# A nanobody at the helix and loop of an archaeal thioredoxin

The surface covered in this study lay on thioredoxin from Methanocaldococcus jannaschii. It ran from a short helix through a hydrophobic loop to a neighboring strand, with acidic side chains along the way.

Target sequence: MVRVMVVIRIFGTGCPKCNQTYENVKKAVEELGIDAEIVKVTDVNEIAEWVFVTPGVAFDDVIVFEGKIPSVEEIKEELKSYLEGK

Starting nanobody: QVQLQESGGGLVQPGGSLRLSCAASGFTFSSYLMSWVRQAPGEGREWVSGITGKRGRTDYADSVKGRFTIARDNVKNTLYLLMDSLKSDDTAVYYCAKADAYDDSKNIDYFDSWGQGTQVTVSS

All structures and binding changes were computed rather than measured, and each outcome reflects how a model judged that variant's interface. Each variant was compared with the parent sequence, meaning the best design up to that point. Numbering is sequential along each chain, without an antibody scheme, and residues belong to the nanobody unless marked as the target's.

## The binding loops and the target face

D103R/D104M in CDR3, combined with R57V in CDR2, was predicted to weaken binding. Neither this variant nor the starting nanobody could be placed reliably on the target, so no contacts explained the difference. The starting sequence remained the parent.

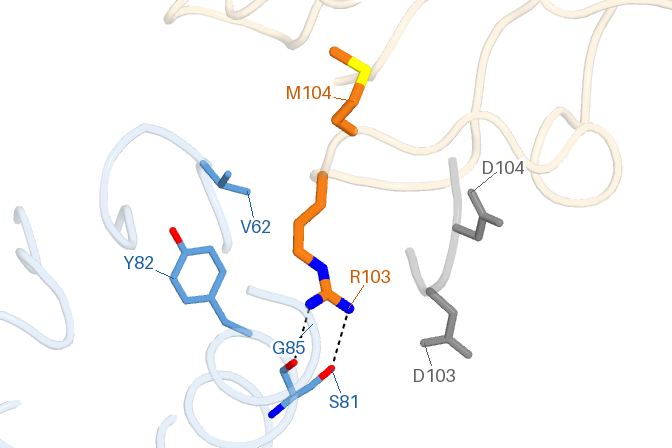
D103R and D104M near target V62, S81, Y82 and G85, with the old binder laid onto the new pose, old side chains in gray, new ones in orange and target residues in blue. Each close-up shows one of several predicted models, with close polar atoms joined by dashes; only those that persist from model to model count as bonds in the text.

With S31D/L33I in CDR1, predicted affinity rose sharply. The nanobody now took a defined position, with D31 against target N45 and I33 against target A48 and F52. Isoleucine branches closer to the backbone than leucine and may have fitted better between helix and loop, although neither substitution was tested alone. This variant became the parent sequence.

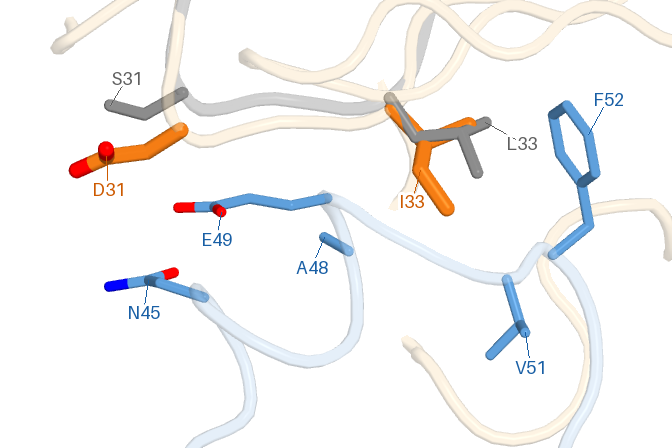
S31D and L33I with target N45, A48, E49, V51 and F52.

T52F/R57F in CDR2 was computed to be strongly unfavorable. In the parent, T52 and R57 had hydrogen-bonded to the backbone of target E49 and W50, respectively, and R57 had also formed a salt bridge with target E66. Phenylalanine side chains can make none of these bonds, which may explain why the variant had no dependable binding position.

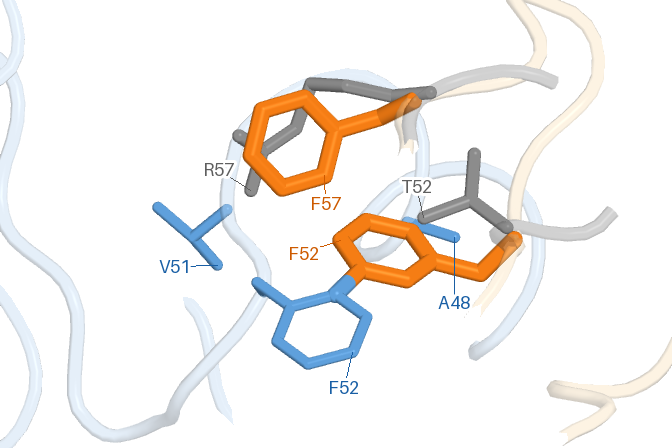
T52F and R57F near target A48, V51 and F52, with the old binder superimposed on the new pose.

The predicted effect of I33L/D103G was large and negative. Leucine still touched target F52 but lost the contact with target A48, while G103 kept the backbone hydrogen bond to target T54. CDR2 also rearranged: T52, G53 and R57 lost their bonds to the target backbone, and the backbone of K54 and R55 bonded to target E49 instead. Isoleucine may therefore have helped to seat CDR2, though added flexibility from glycine could also have contributed.

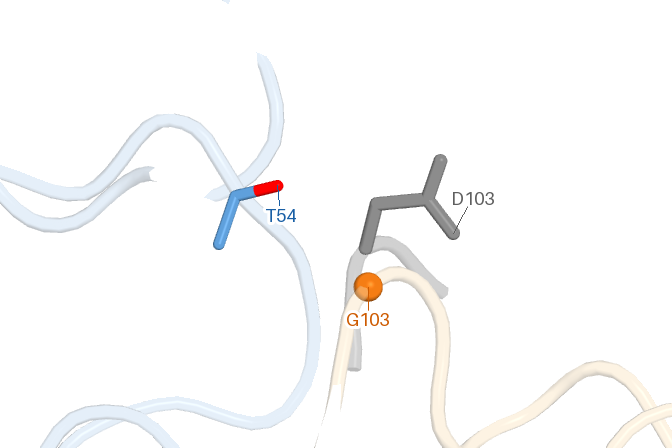
D103G beside target T54.

## CDR3 and the surroundings of target F52

K54R/Y102F left predicted affinity about the same, and the parent was kept. Arginine preserved lysine's packing and salt bridge with target E49, and phenylalanine lay against target V44 as tyrosine had. Both substitutions conserved the chemistry that those contacts used.

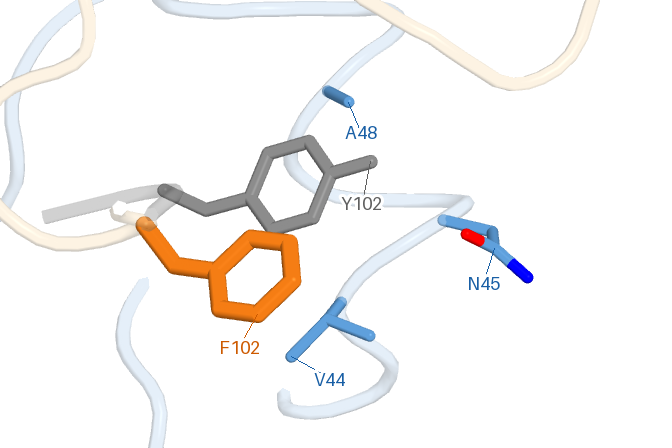
Y102F with target V44, N45 and A48.

D103E/S105A was computed to be neutral and was not carried forward. Positions 103 and 105 kept their backbone hydrogen bonds to target T54 and F52, respectively. Alanine gave up the serine hydroxyl's bond to the backbone of target F52 but still packed against that residue, and R55 lost a bond to the backbone of target D61. The hydroxyl appeared dispensable.

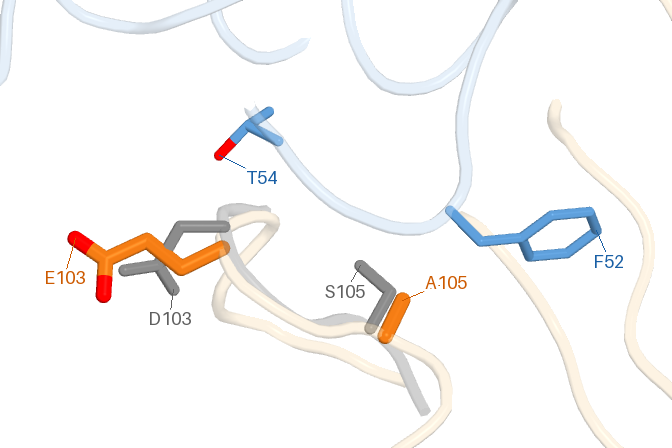
D103E and S105A beside target F52 and T54.

Y102G/S105A/K106Y was predicted to strengthen binding and became the parent sequence. Y106 lay against target F52 and V53, as lysine had, and A105 kept its backbone bond and packing with target F52. G102 only grazed target V44, and D103 lost its backbone bond to target T54. An aromatic ring plausibly suited the hydrophobic loop better than a charged lysine, but the gain could not be assigned to one substitution.

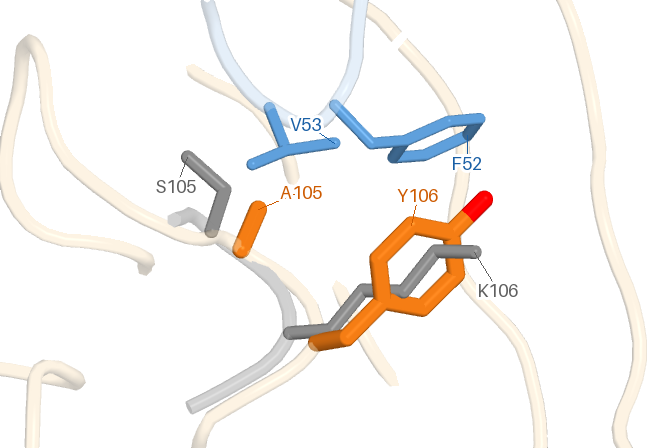
K106Y and S105A with target F52 and V53.

Predicted affinity fell steeply with I33Y alone. Tyrosine retained the contacts with target A48 and F52 and added both packing and a hydrogen bond at target V51. D103 also gained bonds to target T13 and T54, but Y106 lost contact with target V53. The larger ring may have shifted the nanobody out of its better fit, a reminder that added contacts need not improve an interface.

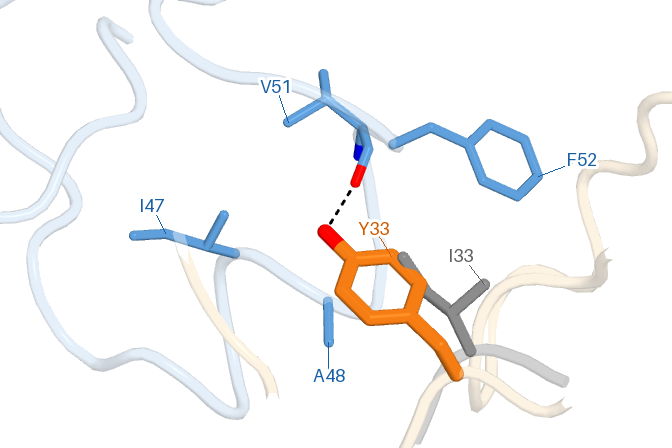
I33Y among target I47, A48, V51 and F52.

D100A/A101P/D109K had no appreciable predicted effect, so the parent stayed. Positions 100 and 109 made no lasting target contact before or after, which probably explained why the charge changes were tolerated. Proline took over alanine's contact with target V44. Elsewhere, D103 gained contacts with target T13 and T54, and D31 lost its contact with target N45.

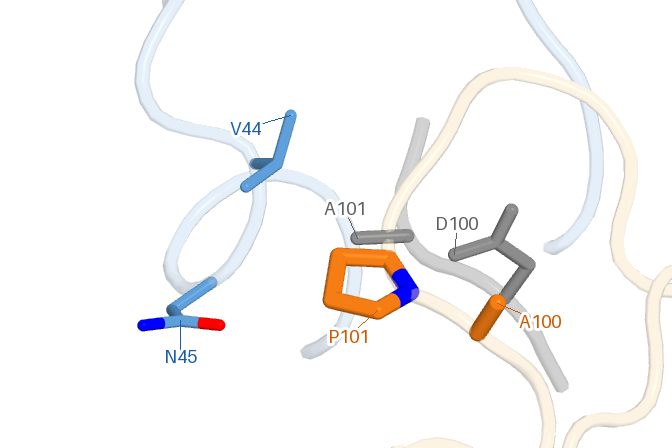
A101P and D100A near target V44 and N45.

## CDR2 along the target helix

G53S was computed to be slightly favorable and was carried forward. Serine kept glycine's backbone bond to target A48 and added side-chain hydrogen bonds to the backbone of target A48 and E49. A small hydroxyl is well suited to exposed carbonyls at the end of a helix. K54 lost its salt bridge with target E49, perhaps limiting the gain.

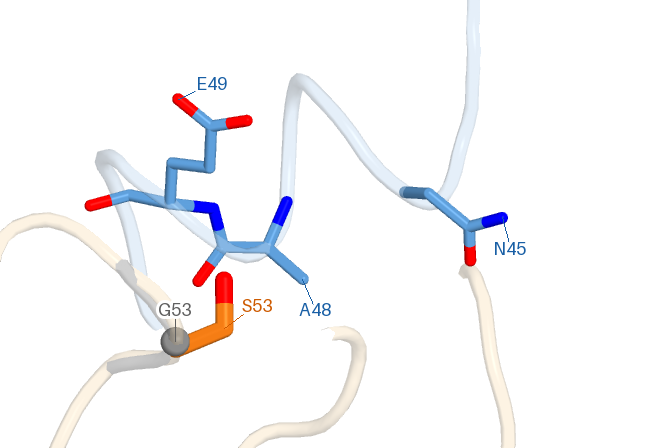
G53S beside target N45, A48 and E49.

For R55H/D59Y, the predicted effect was strongly negative. R55 had lain along target E49 and W50 and hydrogen-bonded to the backbone of target D61, while D59 had touched target F52. The variant could no longer be positioned with confidence. Histidine may have lacked the necessary reach, or tyrosine may have crowded the target loop.

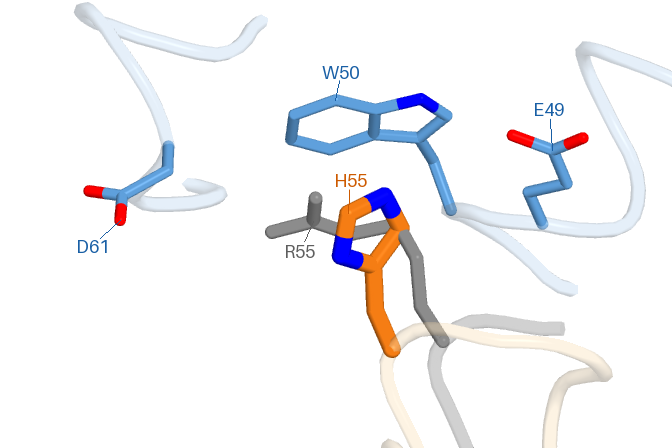
R55H with target E49, W50 and D61.

S53G/G102Y, which restored two starting residues, was predicted to weaken binding. The serine's side-chain bonds to the helix disappeared, and Y102 merely brushed target T54 instead of regaining its earlier packing against target V44. K54 recovered its salt bridge and A101 reached target A48, apparently without compensating. This agreed with the modest benefit of S53, though tyrosine may have had its own cost.

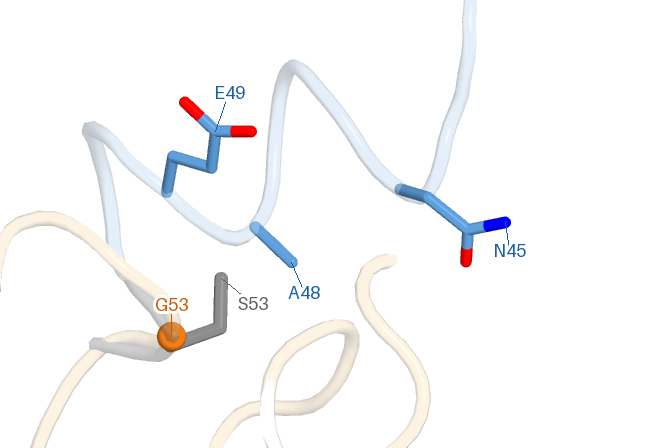
S53G beside target N45, A48 and E49.

With T52S, predicted affinity fell sharply. Serine kept the hydrogen bond and packing at target E49 but lost threonine's contacts with target V51 and F52. R57 also lost contact with target F52, while A101 gained one with target A48. Since only a methyl group had been removed, its packing against the hydrophobic loop was probably important.

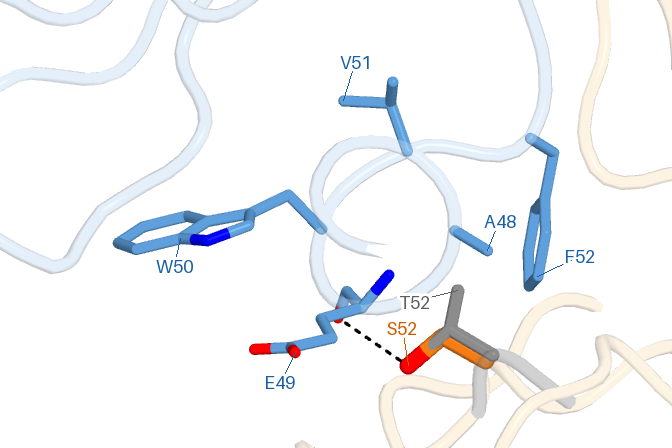
T52S among target A48, E49, W50, V51 and F52.

## CDR3 from target V44 to T54

A101P/D104N made little difference to predicted binding and was not adopted. Proline again touched target V44, and asparagine rested against target V53 as aspartate had. That contact seemed not to need a negative charge.

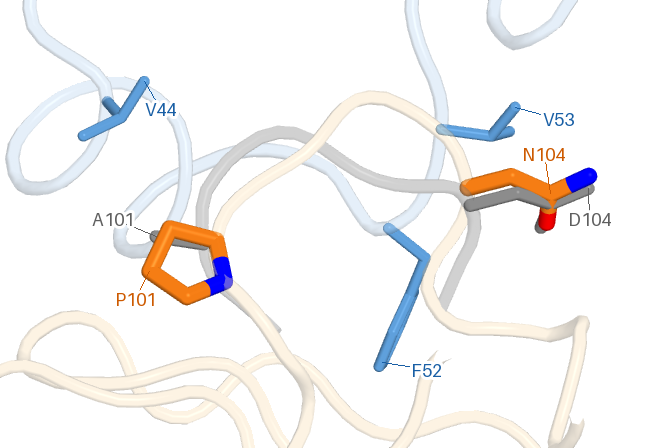
D104N and A101P with target V44, F52 and V53.

K54A/A105S was computed to be unfavorable. A54 still touched target E49, S105 regained its hydroxyl bond to the backbone of target F52, and D103 gained a bond to target T54, so the contacts did not explain the decline. Because the reverse change at 105 had appeared in a neutral variant, losing positive charge near target E49 was a plausible but unproven cause.

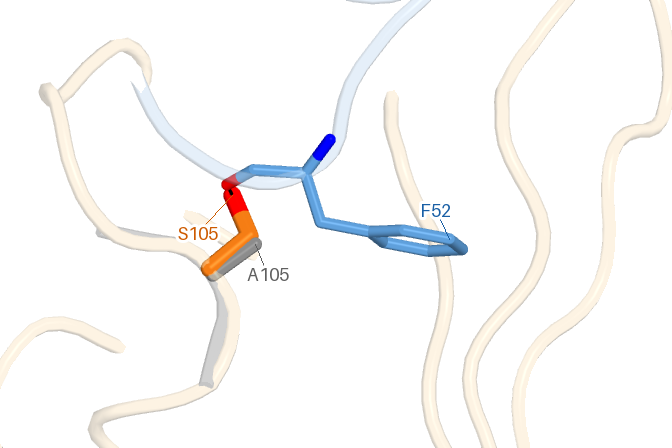
A105S beside target F52.

## The whole interface

The best design carried S31D/L33I/G53S/Y102G/S105A/K106Y. Its predicted binding was far stronger than that of the starting nanobody, and its interface was modelled with confidence.

Final sequence: QVQLQESGGGLVQPGGSLRLSCAASGFTFSDYIMSWVRQAPGEGREWVSGITSKRGRTDYADSVKGRFTIARDNVKNTLYLLMDSLKSDDTAVYYCAKADAGDDAYNIDYFDSWGQGTQVTVSS

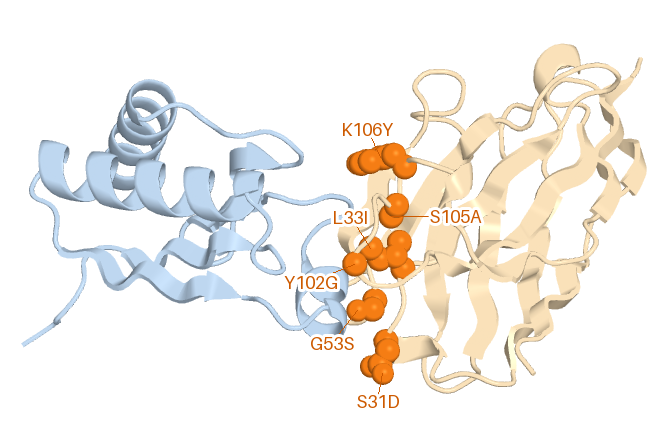
The final complex, with the target in pale blue, the binder in pale orange and side chains that differ from the start as orange spheres.

The predictions favored a binder that surrounded target F52 with closely fitted side chains and hydrogen-bonded to the backbone of target A48 through W50. The clearest preferences were for compact, branched residues: isoleucine at 33, and threonine at 52, which supplied both a hydroxyl and a methyl group. Serine at 53 added a little.

Evidence from combined substitutions also favored long, positive side chains at 54, 55 and 57, near target E49, D61 and E66. In CDR3 it favored G102, A105 and Y106 together, with the tyrosine against target F52 and V53. Positions 100, 101, 104 and 109 tolerated some change. The predictions argued against tyrosine and probably leucine at 33, against a smaller or much bulkier residue at 52, and against the combinations that replaced the CDR2 arginines.